# A nanobody against a 4-oxalocrotonate tautomerase domain-containing protein

The target was a 4-oxalocrotonate tautomerase domain-containing protein from Candidatus Kaiserbacteria bacterium.

Target sequence: MPTVLLQYQDRKDVGMRALLNTLAENLPRIIAEQMNIPGHELHDGGVSEKEIIYDAQPYSQYARNTNGLQITVRAHRFEERLARINEMTDAIKEGVVESLRGIEQPFKIAVEVDLVDMGYTTT

Starting nanobody, numbered sequentially along the chain: QVQLQESGGGLVQPGGSLRLSCAASGFTFSRVFMRWYRQAPGEEREFVAFITSSGSITNYADSVKGRFTISRDNGKNTLYLQMNSLKPEDTAVYFCVASLGPDKYSWGQGTQVTVSS

Predicted complex (target, then binder):
Amino acid sequence: MPTVLLQYQDRKDVGMRALLNTLAENLPRIIAEQMNIPGHELHDGGVSEKEIIYDAQPYSQYARNTNGLQITVRAHRFEERLARINEMTDAIKEGVVESLRGIEQPFKIAVEVDLVDMGYTTT
Amino acid sequence: QVQLQESGGGLVQPGGSLRLSCAASGFTFSRVFMRWYRQAPGEEREFVAFITSSGSITNYADSVKGRFTISRDNGKNTLYLQMNSLKPEDTAVYFCVASLGPDKYSWGQGTQVTVSS
């Protein structure tokens, strides 16, 4: 199950509510499209947007040297994902850029995709 | 080898319609975000429309919103642009563009659209 964290510089001169609402709607869709491995079952390489855990947090008062928008995606490693990691990371960034078309904002946008071996369980 | 071939351009009267097609090969079309750009004589290339790999998200330049519709058929590896209510200022060469990775864009040869009375 992919997890997504948006960290952002909270700026008074930017329509932050519109920006954050747009990304909360669009990022899970974009990431699910890119992470899904055709023919795999959900939770085993198959991904729908409803399986994306997404949150957005402003940087703290102690943050230093931050990008304006930082998107971090953490997901299970599959060879199919690893083979496309640069294409996938770029597509996510392009999806963010296109999602924010029409919102004036000065942000440097960074995307990081971490493919990891992990355990996962819930109640 | 990546290939993008636009078709459907031509001469049309103001208020008319055209549908552009872009046939794609040499990459996994269903995974790739696609765009239309256009270039009028003496102008820089201008964004027209964007579509995600599944078609779930689309976006348009303000100048074409409500008149143009981007779509795709992943079963036919084809991108479309439906252009309605055409204006003389829509006259341009229209390009199909594939984003294949960081700094890795592939452009078609373009198809001429001329809107003239």

All structures and binding changes described here were predicted by computation, not observed in experiments.

## CDR2 and the neighboring aromatic residues

The predicted consequence of changing the binder's Ser54 to Val, in CDR2, was stronger binding. Serine had hydrogen-bonded to the target's Glu33, whereas valine simply rested against it. Nearby serines still bonded to that glutamate, so this hydroxyl was probably dispensable. Elsewhere, the binder's Phe33 and Ser99 picked up contacts with the target's Glu94, while its Arg31 lost hydrogen bonds to Gln34 and Asn36. This variant became the parent, the design on which further substitutions were made.

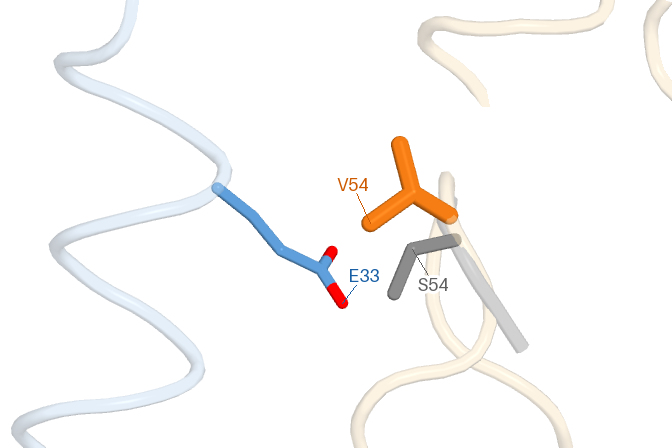
Ser54 to Val beside the target's Glu33, with the old side chain gray, the new one orange and target residues blue. Each close-up shows one of several predicted models, with close polar atoms joined by dashes; some don't hold up in repeat predictions, and the text doesn't count them.

After Phe50 to His and Ile57 to His, both in CDR2, the binder was predicted to bind far more loosely. In the parent, Phe50 lay against the target's Glu98, and Ile57 against Asn26, Arg29 and Ile30. The variant could not be placed reliably on the target. Polar rings may have been poor replacements for these hydrophobic side chains, though their separate effects were unknown.

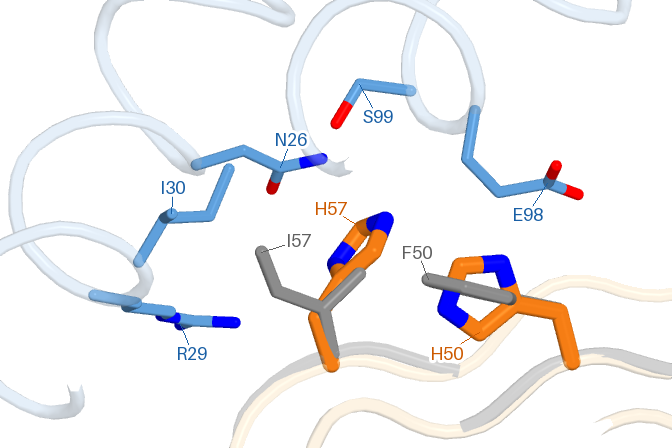
Phe50 to His and Ile57 to His, laid onto the parent's pose, with the target's Asn26, Arg29, Ile30, Glu98 and Ser99.

Phe33 to Thr, in CDR1, rendered the binder much less potent at binding the target in the prediction. The ring had covered the target's Ala91 and Glu94, and without it the binding arrangement became uncertain. Threonine was probably too short and polar to cover that stretch of helix.

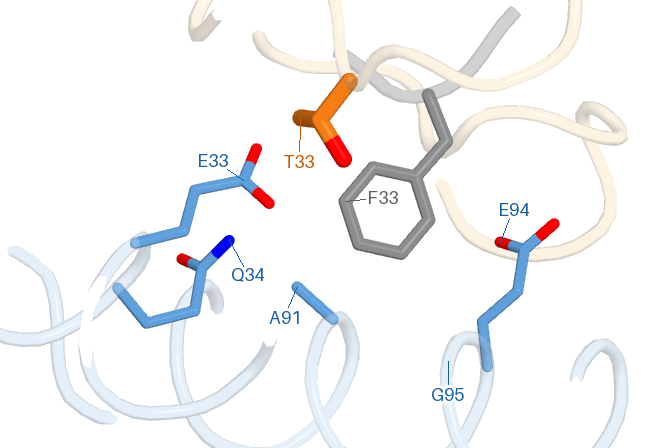
The binder's Phe33 to Thr, with the target's Glu33, Gln34, Ala91, Glu94 and Gly95.

Changing Phe50 to Leu was predicted to weaken binding greatly. No dependable model of the complex emerged once the ring against the target's Glu98 was gone. Since leucine is also hydrophobic, the size or flat face of phenylalanine seemed to matter.

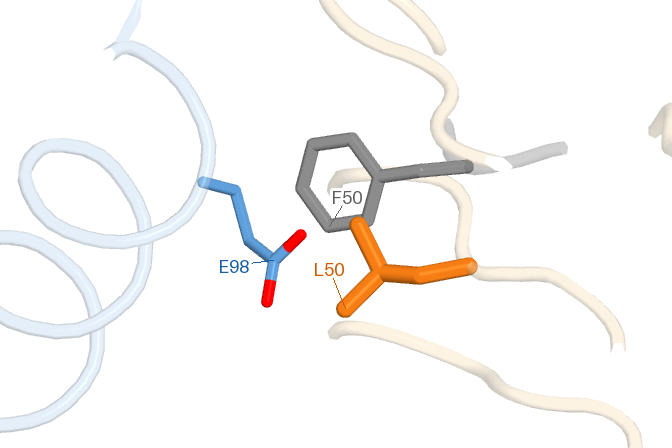
Phe50 to Leu near the target's Glu98.

With Ser53 to Tyr and Ser56 to Tyr in CDR2, the binder was expected to hold the target far more loosely. Both serine hydroxyls had hydrogen-bonded to the target's Glu33. Tyr53 instead bonded to and leaned on Gln34, while Tyr56 lay against Arg29 and Glu33. Backbone bonds to Glu33 survived, but the new contacts apparently could not replace the short hydroxyls around its carboxylate.

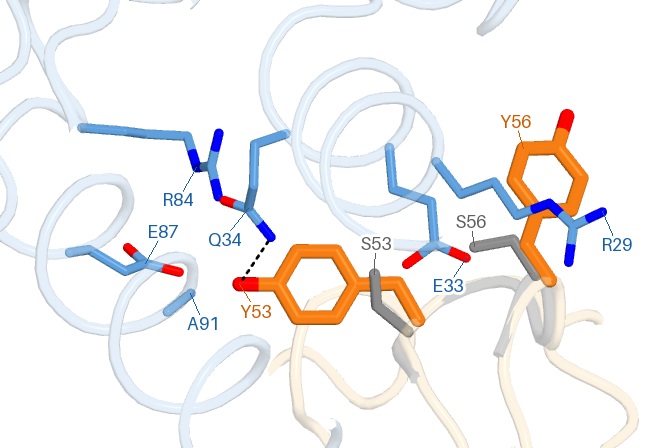
Ser53 to Tyr and Ser56 to Tyr, with the target's Arg29, Glu33, Gln34, Arg84, Glu87 and Ala91.

Ser56 to Tyr alone made the binder less potent in the model. The ring again lay against the target's Arg29 and Glu33, and the side-chain bond to Glu33 was lost, although the binder's Arg31 regained a bond to the Asn36 backbone. The setback was smaller than with both tyrosines, suggesting that Tyr53 had carried its own cost.

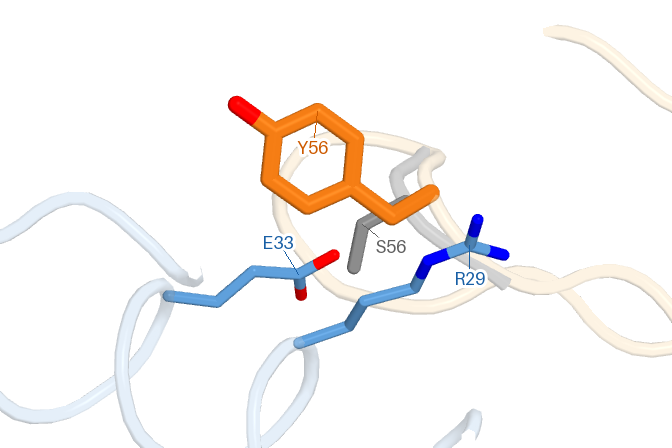
Ser56 to Tyr beside the target's Arg29 and Glu33.

The computed consequence of pairing Phe50 to Leu with Ser53 to Asn was much weaker binding. The substitutions removed the ring on the target's Glu98 and a hydroxyl bonded to Glu33, and the nanobody's placement became unreliable. Leu50 had done as much by itself, so this variant said little about asparagine.

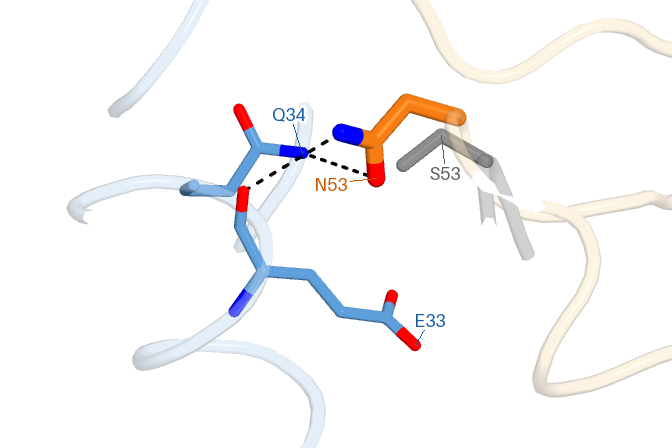
Ser53 to Asn near the target's Glu33 and Gln34.

After Ile57 to Val, the binder was predicted to bind more tightly. Valine kept isoleucine's contacts with the target's Asn26, Arg29 and Ile30, and the binder's Ser56 now settled against Arg29. Removing a methyl group may have let the loop sit more snugly on the helix. This variant, carrying Val54 and Val57, became the parent.

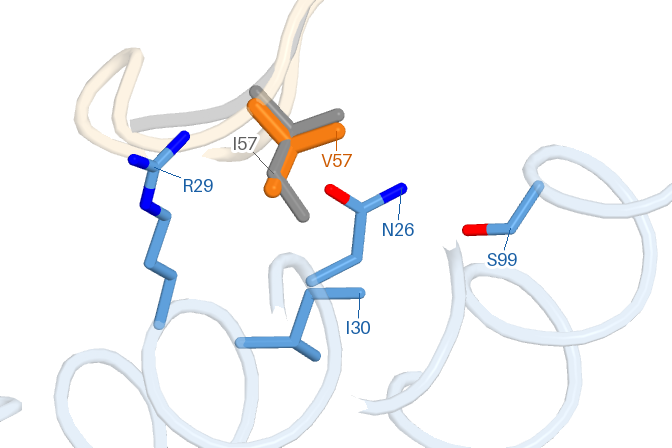
Ile57 to Val, with the target's Asn26, Arg29, Ile30 and Ser99.

Ser53 to His left the binder less potent, according to the prediction. Histidine touched the target's Glu33 and kept the backbone bond to it, but its side chain bonded to Gln34 instead, as tyrosine's had. The binder's Arg31 gained a salt bridge to Glu87, while its Pro102 came away from Asp90. Giving up serine's bond to Glu33 was again a plausible cost.

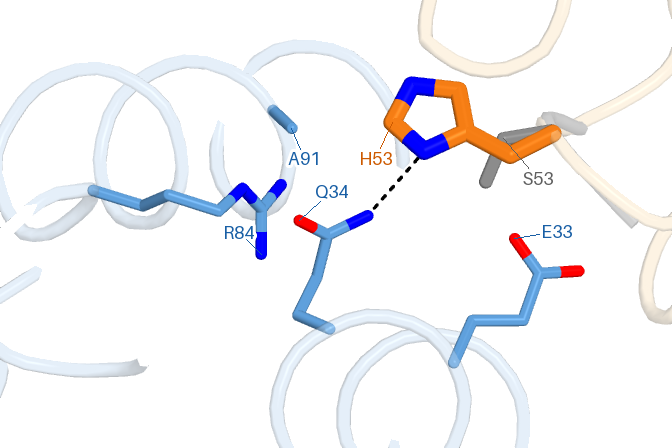
Ser53 to His, with the target's Glu33, Gln34, Arg84 and Ala91.

## The CDR3 edge

Changing Pro102 to Gly, in CDR3, was predicted to preserve binding. Proline had rested on the target's Asp90, which glycine only grazed, and the binder's Ser56 lost its packing against Arg29. The proline contact thus appeared to contribute little. With no clear gain, the parent was kept.

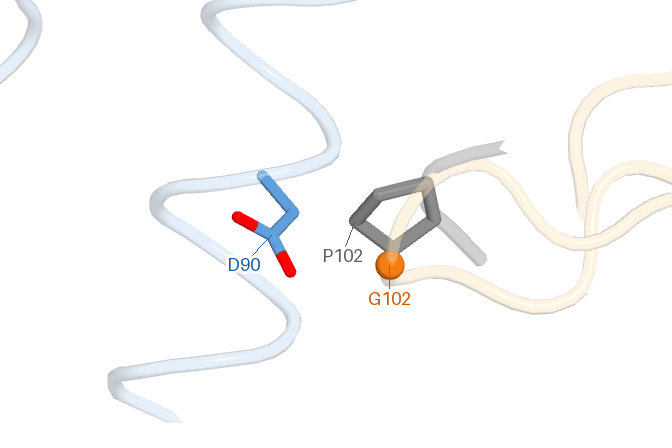
Pro102 to Gly beside the target's Asp90.

## Around the target's Glu33

After Val54 to Thr, the binder was expected to bind about as before. Threonine kept valine's packing and backbone bond to the target's Glu33 and added a side-chain hydrogen bond, while the binder's Ser56 lost its backbone bond there. The two residues share a branched shape, which seemed to matter more than a hydroxyl. Val54 stayed.

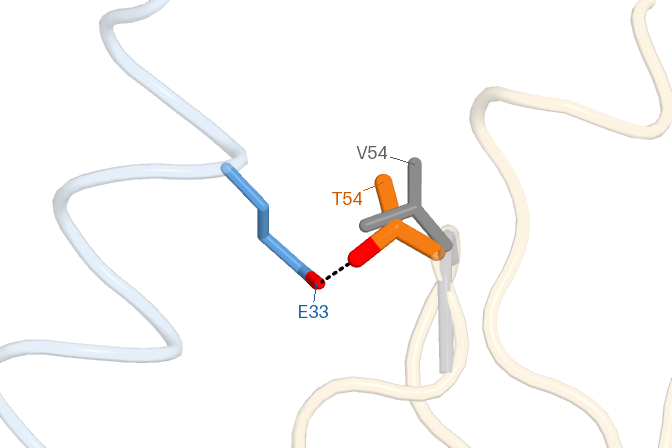
Val54 to Thr beside the target's Glu33.

Arg31 to Lys in CDR1, together with Val54 to Ser, rendered the binder less potent in the model. Like arginine, lysine lay against the target's similarly charged Arg84, and it added bonds to the backbone of Glu33 and Asn36. Ser54 regained its side-chain bond to Glu33, while the binder's Ser56 lost its backbone bond. The outcome fitted the earlier preference for valine over serine, but lysine's share could not be separated.

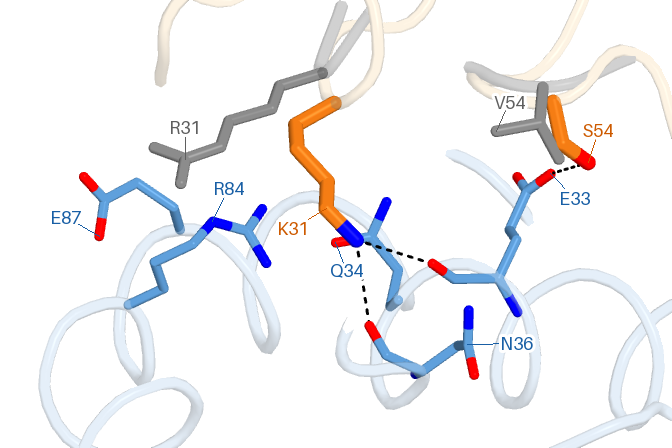
Arg31 to Lys and Val54 to Ser, with the target's Glu33, Gln34, Asn36, Arg84 and Glu87.

The predicted consequence of Val54 to Ser with Val57 to Thr was greatly weakened binding. The valines had lain against the target's Glu33 and its Asn26, Arg29 and Ile30 patch, respectively, and the variant found no trustworthy position on the target. Making both polar may have stripped too much hydrophobic contact from CDR2, though Thr57 was not tested alone.

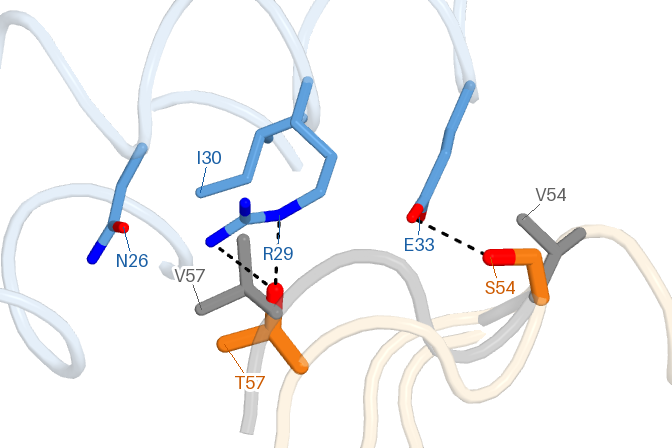
Val54 to Ser and Val57 to Thr, with the target's Asn26, Arg29, Ile30 and Glu33.

After Ser53 to Arg, the binder was predicted to bind more loosely. A positive side chain might seem a natural partner for the target's Glu33, but only the backbone bond to it remained. The long arginine bonded to Gln34 and brought its charge near the target's Arg84. As with His53, a new salt bridge from the binder's Arg31 to Glu87 evidently did not compensate.

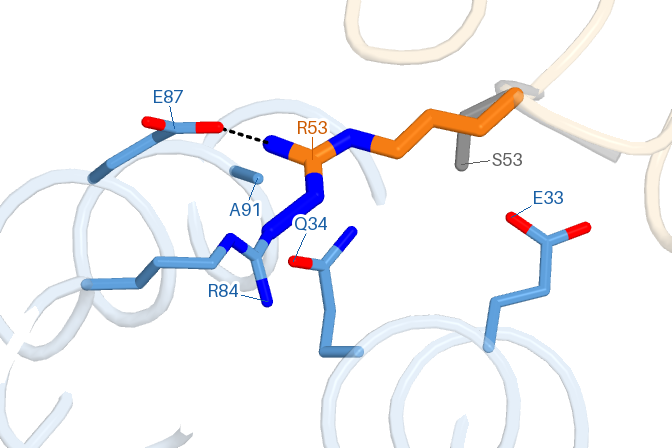
Ser53 to Arg, with the target's Glu33, Gln34, Arg84, Glu87 and Ala91.

Ser56 to Asn rendered the binder far less potent in the prediction. Serine had fitted against the target's Arg29, bonding to that residue's backbone and to Glu33. With asparagine, the complex could not be modelled with any assurance. Both replacements suggested that a short hydroxyl suited this site, although the contacts did not explain why asparagine fared worse than the larger tyrosine had.

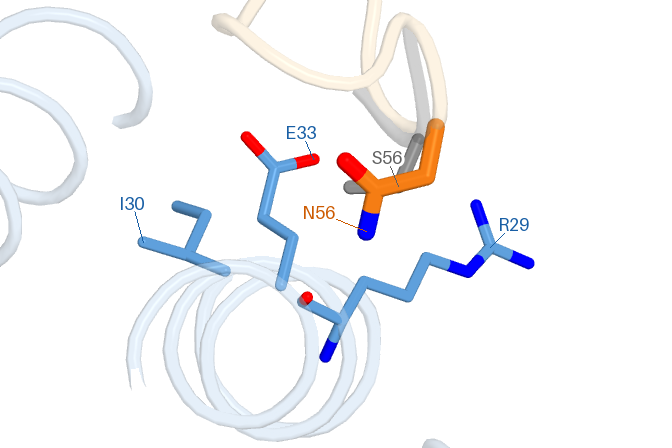
Ser56 to Asn, laid onto the parent's pose, with the target's Arg29, Ile30 and Glu33.

## Along the two target helices

Changing Val57 to Leu was predicted to weaken binding. Leucine still touched the target's Asn26 and Ile30 but lost Arg29. Valine and isoleucine, which both reached Arg29, branch next to the backbone, whereas leucine branches farther out. The site therefore seemed to prefer a compact, beta-branched side chain.

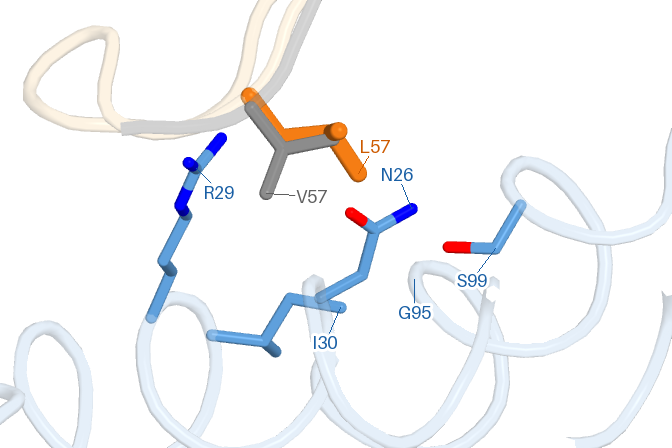
Val57 to Leu, with the target's Asn26, Arg29, Ile30, Gly95 and Ser99.

With Val32 to Ser and Arg35 to Tyr, both in CDR1, the binder was expected to bind more tightly. Neither residue at position 32 made lasting contact with the target. Arg35 had formed salt bridges to the target's Glu94 and Glu98, but it also sat near the positive Arg101. Tyrosine hydrogen-bonded to both glutamates and laid its ring against Glu98 without that repulsion, while the binder's Ser56 lost its backbone bond to Glu33. The contacts made Tyr35 the more obvious explanation, but an indirect effect of Ser32 on the loop could not be excluded. Both were carried into the new parent.

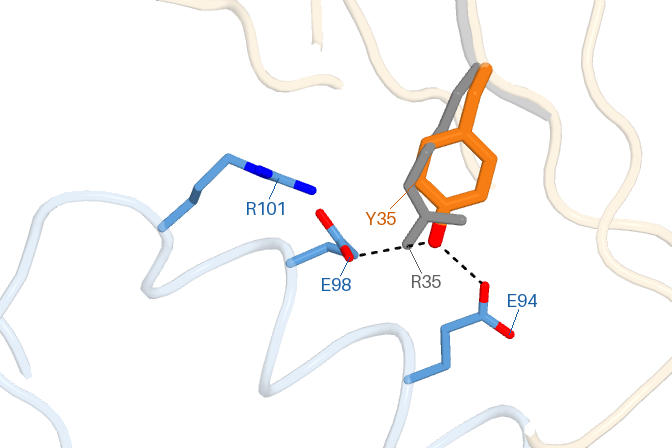
Arg35 to Tyr, with the target's Glu94, Glu98 and Arg101.

Thr52 to Phe, in CDR2, made the binder much less potent in the model. Threonine had hydrogen-bonded to the target's Glu33, and the variant had no well-defined binding position. Phenylalanine could not make that side-chain bond and probably crowded the loop against the helix. The parent was retained.

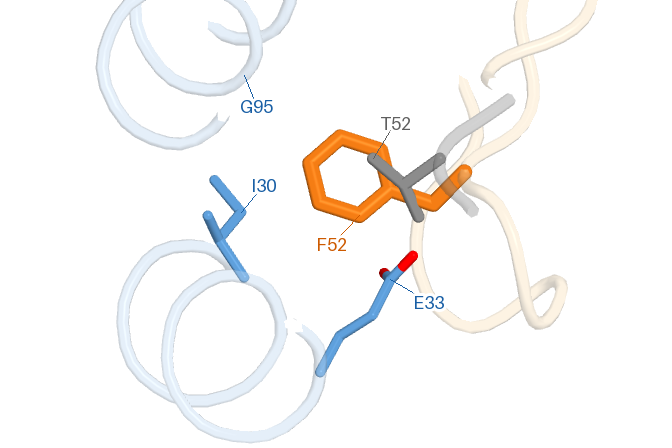
Thr52 to Phe, with the target's Ile30, Glu33 and Gly95.

## What the target wants from a binder

The best design carried Val32 to Ser, Arg35 to Tyr, Ser54 to Val and Ile57 to Val. It was predicted to bind far better than the starting nanobody, with a confidently modelled interface.

Final sequence: QVQLQESGGGLVQPGGSLRLSCAASGFTFSRSFMYWYRQAPGEEREFVAFITSVGSVTNYADSVKGRFTISRDNGKNTLYLQMNSLKPEDTAVYFCVASLGPDKYSWGQGTQVTVSS

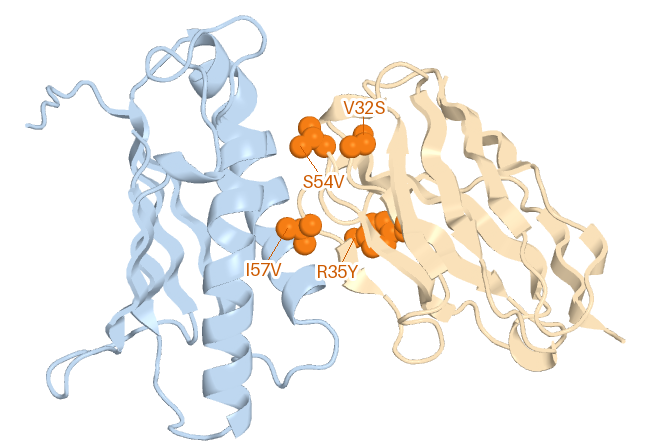
The whole final complex, with the target pale blue, the binder pale orange and the side chains that differ from the start as orange spheres.

On the helix bearing the target's Glu33, the predictions favored small hydroxyl side chains at binder positions 52, 53 and 56, all bonded to that glutamate. Position 54 did best with valine or threonine. Position 57 preferred valine, over isoleucine or leucine, against the target's Asn26, Arg29 and Ile30.

On the other helix, the predictions favored aromatic rings: the binder's Phe33 over the target's Ala91 and Glu94, and Phe50 against Glu98. Tyr35, introduced together with Ser32, offered a neutral hydrogen-bonding partner for Glu94 and Glu98 close to the target's Arg101. The binder's Phe47, Asn59 and Ser99 also contacted this region but were never varied, while Pro102 appeared dispensable.

The changes to avoid, by these predictions, were enlarging positions 52, 53 or 56, removing the ring at 33 or 50, and making both 54 and 57 polar. Extra hydrogen bonds and salt bridges did not reliably improve predicted binding, which seemed to depend more on side chains of the right size and shape.